# Changing a minibinder against a resolvase/invertase-type recombinase

The target is a resolvase/invertase-type recombinase catalytic domain-containing protein from Eubacteriales.

Target sequence: MDQQKITILYCRLSNEDALDGESNSIANQRSILTKYAAERGFTNIRVLVDDGYTGTNFNRPGVQEGLSLVEQGLVGTWIVKDMSRFGRDYLQVGRYTEIVFPSYDVRFIAVNDGVDSERGDNDFTPFRNLFKNTRHLGGVNC

Starting binder sequence: SGPFFRILMVIFRKARAQGNRRIAELILELLKFQLENEPLSPEDRREVERAIREVEEALRRMQ

A model of the two together, with the target as the first chain:
Amino acid sequence: MDQQKITILYCRLSNEDALDGESNSIANQRSILTKYAAERGFTNIRVLVDDGYTGTNFNRPGVQEGLSLVEQGLVGTWIVKDMSRFGRDYLQVGRYTEIVFPSYDVRFIAVNDGVDSERGDNDFTPFRNLFKNTRHLGGVNC
Amino acid sequence: SGPFFRILMVIFRKARAQGNRRIAELILELLKFQLENEPLSPEDRREVERAIREVEEALRRMQ
């Protein structure tokens, strides 16, 4: 039995944020996520990066590689610095993370938002209160 | 289409088999999001459009 599912550390930086220091911002995300994973004993690490990509859709090669691995059942955990790294439309990001990752037994963690999908919504597992977990995108309470 | 689309359709087919209207509705919203926001080839666009019609038909049967 394969006991070493992949832990994805996913980083993204948009062109709007990247006038200079962009590689340092990805480097900072990577450093934060690598430290987080090491401190908590996550192994089999795969770092995926979308540098210069908007979060308004999923047409990003790093996220597509990660989702392909999820589709194959190879991923145990997906970690981002915050929810906005995964996608900018927090309504759609929330729905995707609430439906897809539980369906494939993927633990989703957004370190700075305090999001960890092992703390699941007890009322309706594929769809939790999306606004409650997306503080970066406007702080709208549900 | 890519893994985003394929994953949604796998989940939709499970939701349809279980009669889970709520999940099918959420899949429909995500497919429409893809159509509206992702640059798709003409072939991929037609594939997503067909999927949307399929999900809409399933939802009509789940009333």

All structures and binding effects described here are computed, not measured.

## Design 1: L30→F

Changing binder L30 to phenylalanine makes predicted binding far weaker than for the starting sequence, our first baseline. The leucine, in helix 2, rests against target Q92, whereas the variant cannot be placed reliably on the target. In these surroundings, the larger, rigid ring may be hard to accommodate.

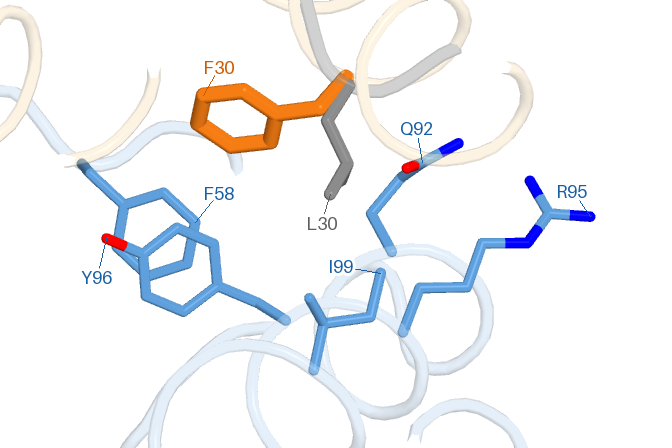
L30→F overlaid on the baseline pose near target Q92, R95 and Y96, with the old side chain gray, the new one orange and target residues blue. In every panel, a dashed line is a polar contact in that particular model; the text goes by what most predictions agree on, which may be fewer bonds.

## Design 2: I7→L

With I7→L in helix 1, the binder ranks far worse. I7 nestles among target L67, E71, V100 and Y104, and with leucine no dependable binding mode emerges. The two side chains are equal in size but branch differently, so this largely hydrophobic patch appears sensitive to shape.

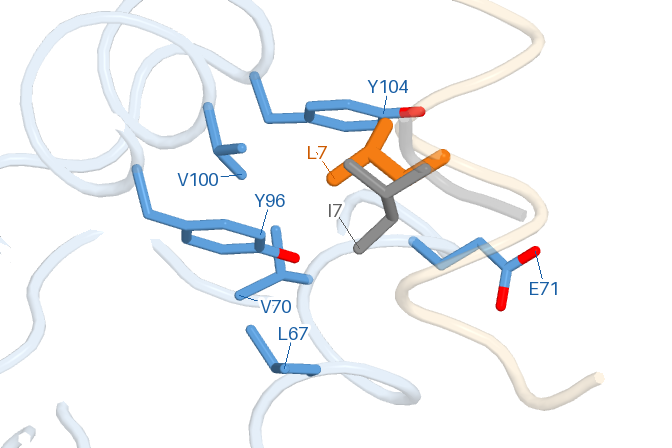
I7→L overlaid on the baseline pose, among target L67, E71, V100 and Y104.

## Design 3: I23→E

Predicted affinity decreases when I23, in helix 2, becomes glutamate. Neither side chain holds a consistent contact with the target, yet the binder shifts: its L26 loses target F127, while its E38 gains target F58. The cost of the added charge may therefore be indirect, arising from how the binder sits.

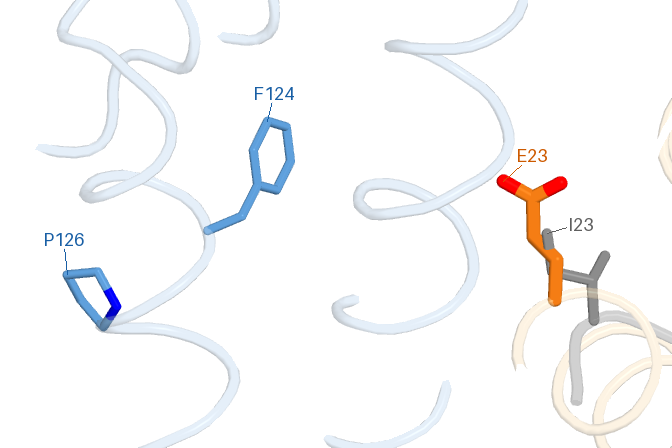
I23→E with target F124 and P126.

## Design 4: R6→Y

R6→Y comes out far behind in the prediction. From helix 1, the arginine lies against target E71 and forms a salt bridge with it. Tyrosine has no positive charge to offer that carboxylate, which may be why the variant has no well-defined placement.

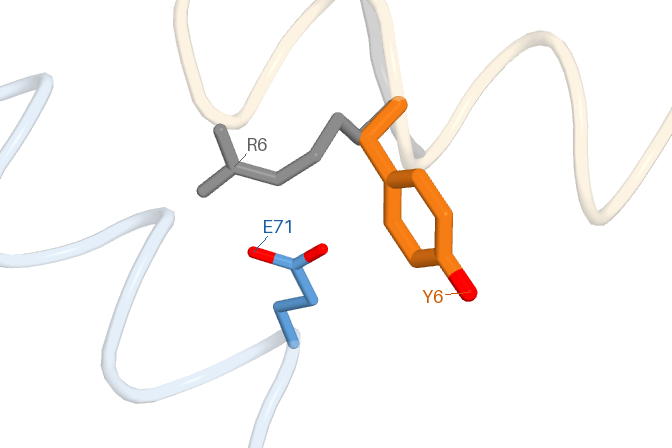
R6→Y superimposed on the baseline pose beside target E71.

## Design 5: F4→I

Replacing F4 with isoleucine makes predicted binding stronger. In helix 1, the phenylalanine touches target F58 and Y96; isoleucine keeps both and adds L67. Binder E38 also picks up target F58. A compact, branched side chain seems to fit this hydrophobic patch better than a flat ring. F4→I is carried into the new baseline.

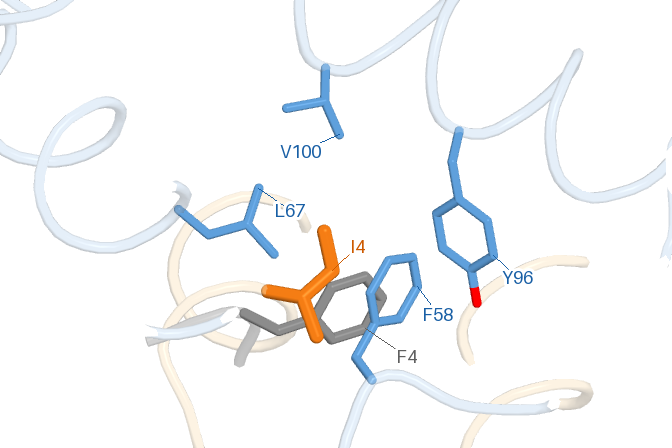
F4→I among target F58, L67, Y96 and V100.

## Design 6: E36→R

The charge reversal E36→R, in helix 2, ranks worse than the baseline. Neither residue engages the target consistently, and elsewhere binder E29 gains a hydrogen bond to target Q92. These contacts do not explain the decline.

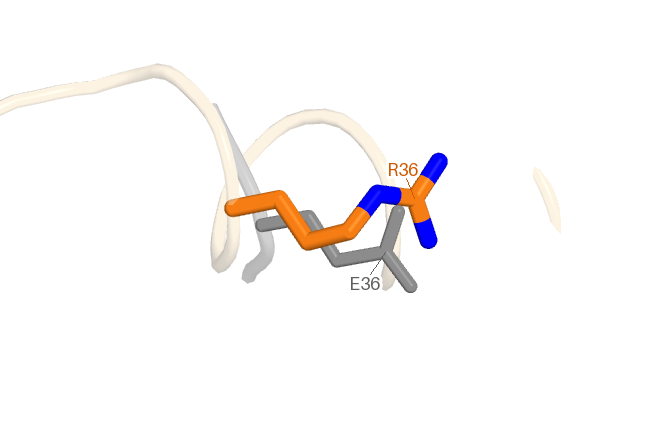
E36→R, with no target residue near enough to draw.

## Design 7: A15→E

With A15→E, predicted affinity decreases sharply. The helix 1 alanine only grazes target L130, and the glutamate variant has no trustworthy position on the target. A longer, charged side chain is plausibly a poor neighbor for that leucine, since shielding a carboxylate from water is costly.

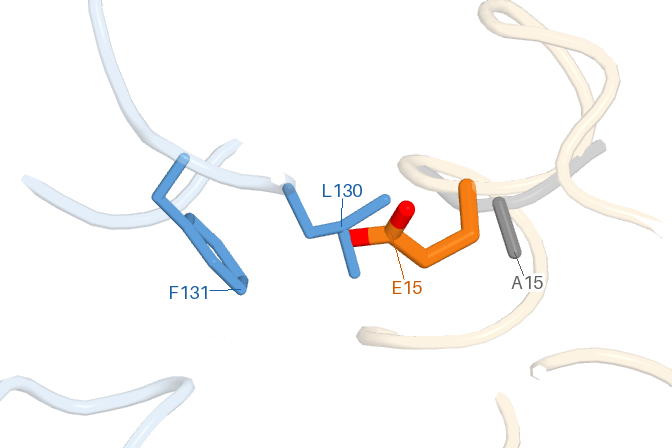
A15→E overlaid on the baseline pose near target L130 and F131.

## Design 8: P3→N, I4→L and I7→V

Together, P3→N, I4→L and I7→V put the design far behind in the prediction. In the baseline, P3 meets target Q64, L67 and S68, while I4 and I7 cover the neighboring patch that includes target F58, Y96 and V100. The variant's placement is uncertain. Adding polarity and reshaping two hydrophobic side chains may spoil this face of helix 1, but no single change can be blamed.

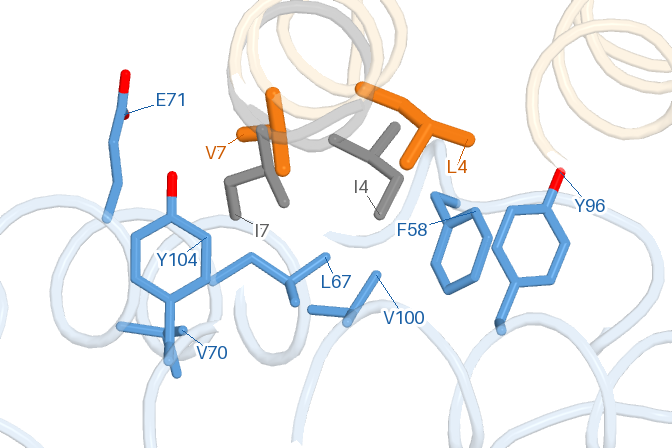
I7→V and I4→L superimposed on the baseline pose, with target F58, L67, Y96 and V100.

## Design 9: L26→A

Trimming L26 to alanine increases predicted affinity. The helix 2 leucine leans on target I99 and F127, while alanine only brushes R95 and I99. Reduced contact does not itself explain a gain, though alanine favors helices and may relieve crowding. The baseline now carries F4→I and L26→A.

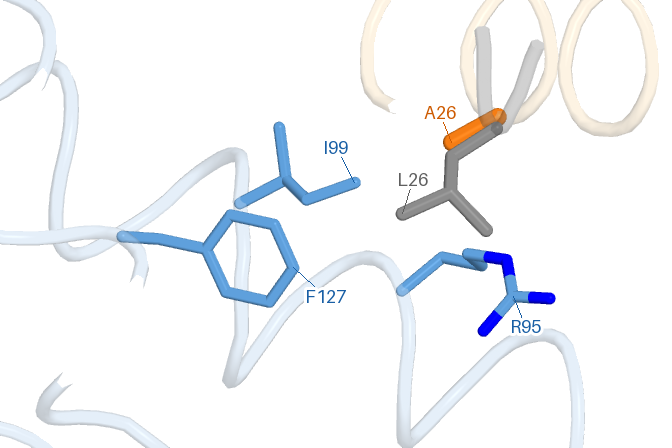
L26→A beside target R95, I99 and F127.

## Design 10: I11→H

I11→H ranks far worse. In helix 1, I11 fits against target I99, V100, S103 and Y104; with histidine, the prediction settles on no convincing complex. A flat, polar ring is probably a poor substitute for branched hydrocarbon on this mostly nonpolar surface.

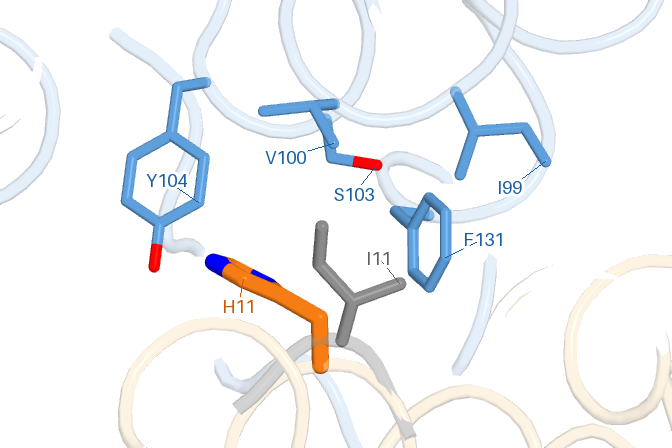
I11→H overlaid on the baseline pose among target I99, V100, S103 and Y104.

## Design 11: P3→V, R6→F and A17→G

Predicted binding is much weaker with P3→V, R6→F and A17→G. Beforehand, P3 touches target L67 and S68, R6 pairs with target E71, and A17 has no lasting contact. Afterward, the binder cannot be positioned with confidence. Losing the salt bridge would fit design 4, but valine may also fit poorly, and glycine may loosen helix 1.

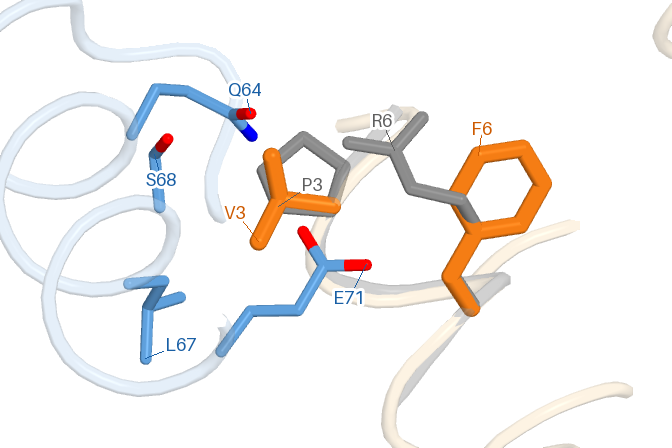
R6→F and P3→V superimposed on the baseline pose near target Q64, L67, S68 and E71.

## Design 12: I23→E, L30→F and A51→G

The combination of I23→E, L30→F and A51→G comes out ahead in the prediction. In the current baseline, I23 contacts target I99 and F127, whereas E23 merely skims S103. F30 keeps the leucine's contacts with target R95 and Y96 and extends to V100. Position 51, in helix 3, has no regular target partner either way.

The binder also shifts. Its F33 gains target R95 and its Q34 hydrogen bonds to target Y96, while I4 loses target F58 and L67, and I7 loses L67.

I23→E and L30→F each ranked worse alone, on the starting sequence, so context evidently matters. Perhaps the small A26 lets helix 2 settle in a way that accommodates the ring, but no design isolates the cause. All three changes join the baseline.

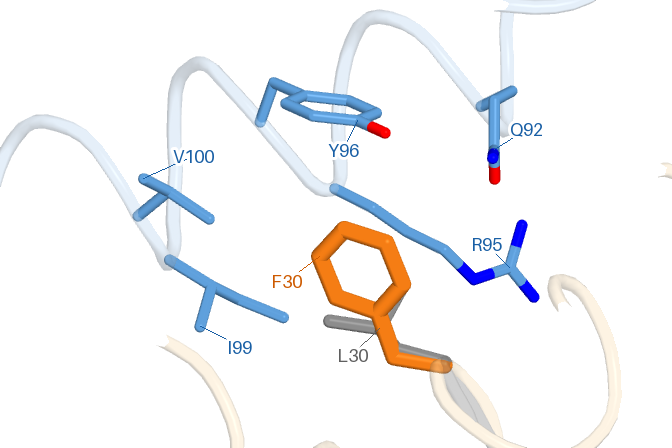
L30→F with the previous binder overlaid on the new pose, near target R95, Y96 and V100.

## Design 13: I11→T

I11→T brings a large decrease in predicted affinity. The isoleucine now lies against target S103 and Y104; threonine touches I99, V100 and S103 and hydrogen bonds to the serine. As the binder moves, I4 and I7 regain the contacts lost in design 12 but give up target Y96 and V100, respectively, and F33 loses target R95. The hydrogen bond apparently cannot replace the hydrophobic fit against Y104.

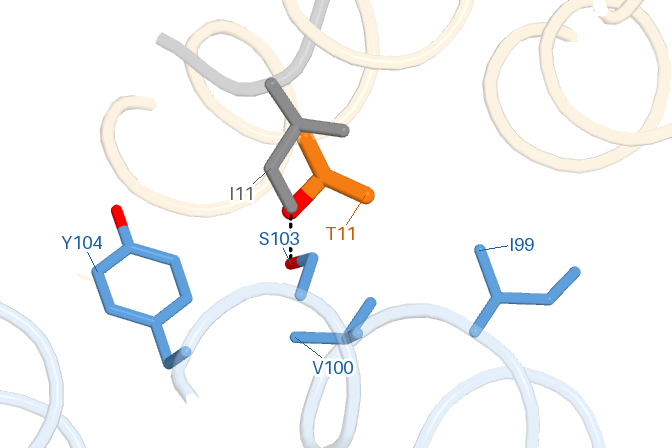
I11→T with target I99, V100, S103 and Y104.

## Design 14: I7→M, I11→Q and F33→Y

With I7→M, I11→Q and F33→Y, the design ranks far worse. M7 keeps the isoleucine's partners and adds target L67 and V70. Q11 hydrogen bonds to target S103 but leaves Y104. Y33 stays against target Q92, loses R95 and hydrogen bonds to D89. Elsewhere, binder F30 loses target V100, and Q34 loses its bond to target Y96.

A polar residue at binder position 11 is again a suspect, although the three effects cannot be separated.

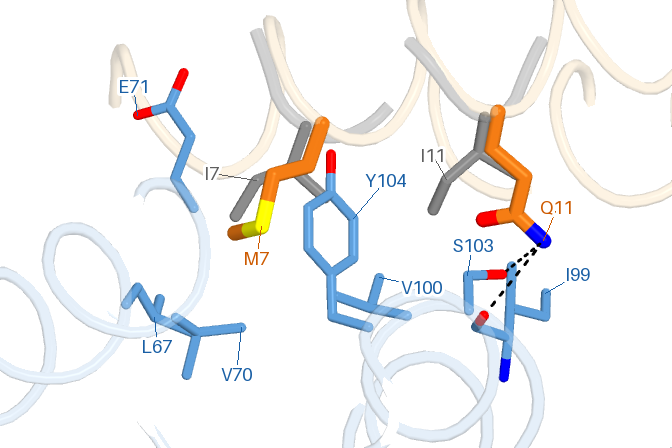
I7→M and I11→Q among target L67, V70, V100, S103 and Y104.

## Design 15: P3→H

Predicted binding becomes far weaker with P3→H. Proline, at the start of helix 1, tucks against target L67 and S68, and the histidine variant finds no reliable placement. Proline's compact, rigid ring may suit both the helix start and this close approach to the target.

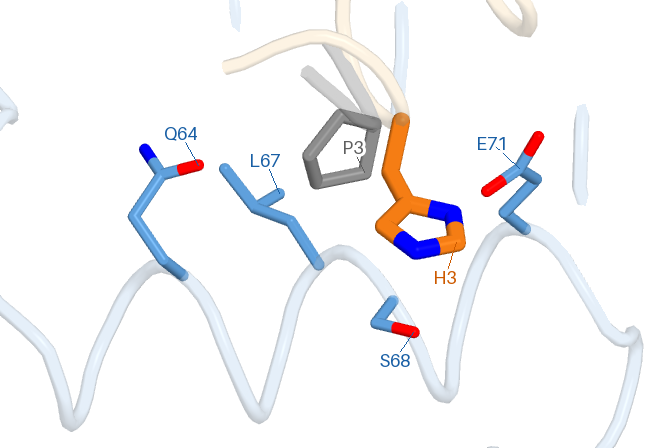
P3→H overlaid on the baseline pose beside target Q64, L67, S68 and E71.

## Design 16: I7→E, A26→K and E38→G

I7→E, A26→K and E38→G together come out far behind in the prediction. The binder adopts a different pose. Its residue 7 leaves target E71, V100 and Y104 for F127 and a salt bridge with R128. Residue 26 trades a light touch on target I99 for contact with L91. E38 had held the target loop from N57 to N59, whereas G38 only grazes I99. A negative charge near target E71 and the loss of the loop anchor could each disfavor the earlier arrangement.

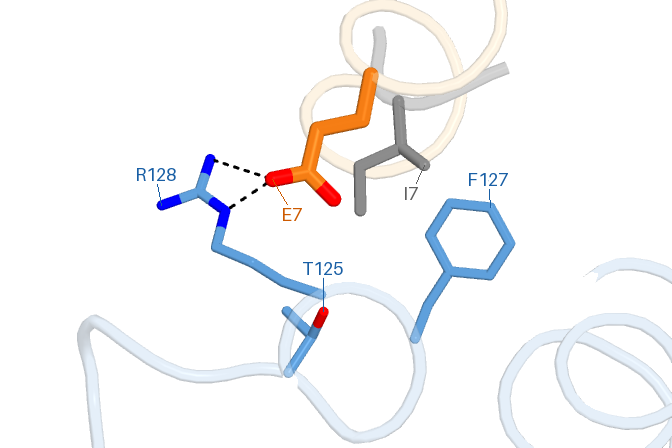
I7→E with the previous binder overlaid on the new pose, near target T125, F127 and R128.

## Design 17: F30→G, Q34→Y and E38→Q

Predicted affinity decreases steeply with F30→G, Q34→Y and E38→Q. In the baseline, F30 covers target R95, Y96 and V100, Q34 hydrogen bonds to target Y96, and E38 bonds to the backbone of target F58 and N59. The variant yields no credible complex. Glycine removes the ring, tyrosine adds bulk and glutamine neutralizes a strong hydrogen bond acceptor, so any of them may contribute.

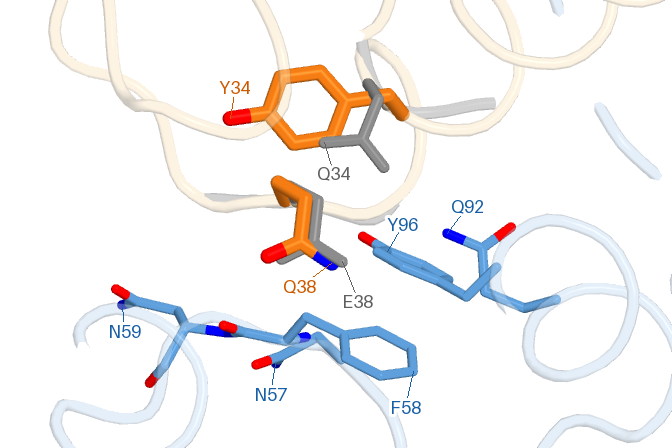
E38→Q and Q34→Y superimposed on the baseline pose, with target N57, F58, N59 and Y96.

## The resulting binder

Design 12 is the best overall and ranks far better than the start, with a confidently predicted interface. It carries F4→I, I23→E, L26→A, L30→F and A51→G.

Final sequence: SGPIFRILMVIFRKARAQGNRREAEAILEFLKFQLENEPLSPEDRREVERGIREVEEALRRMQ

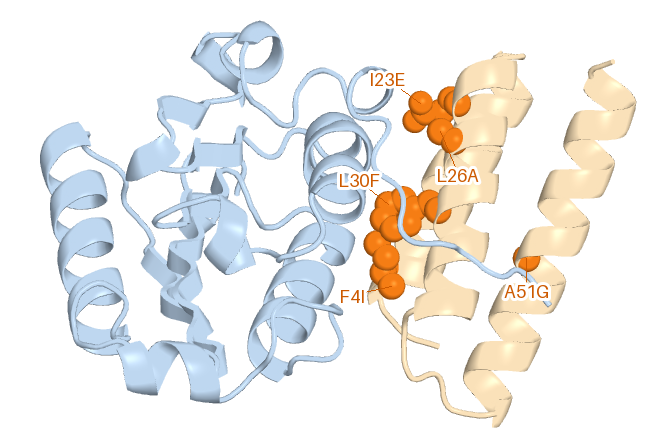
The whole final complex, with the target pale blue, the binder pale orange and the side chains that differ from the start as orange spheres.

## What this target wants from a binder

On binder helix 1, the predictions favor nonpolar side chains of particular shapes: P3 against target L67 and S68, I4 against Y96, I7 against V100 and Y104, and I11 against S103 and Y104. Alongside them, binder R6 supplies a positive charge for target E71.

On helix 2, they favor a small residue at position 26. The best design also sets F30 and F33 against the target helix running from Q92 to V100 and bonds Q34 to target Y96, though F30 is supported only in combination with other changes. In the following loop, binder E38 and P39 hold the target's N57 to N59 stretch, with the glutamate bonding to its backbone.

The predictions disfavor polar residues at binder position 11, aromatics at 6, histidine at 3, glutamate at 15, arginine at 36 and even the seemingly mild leucine at 7. They also caution against giving up hydrophobic fit for a new hydrogen bond or salt bridge.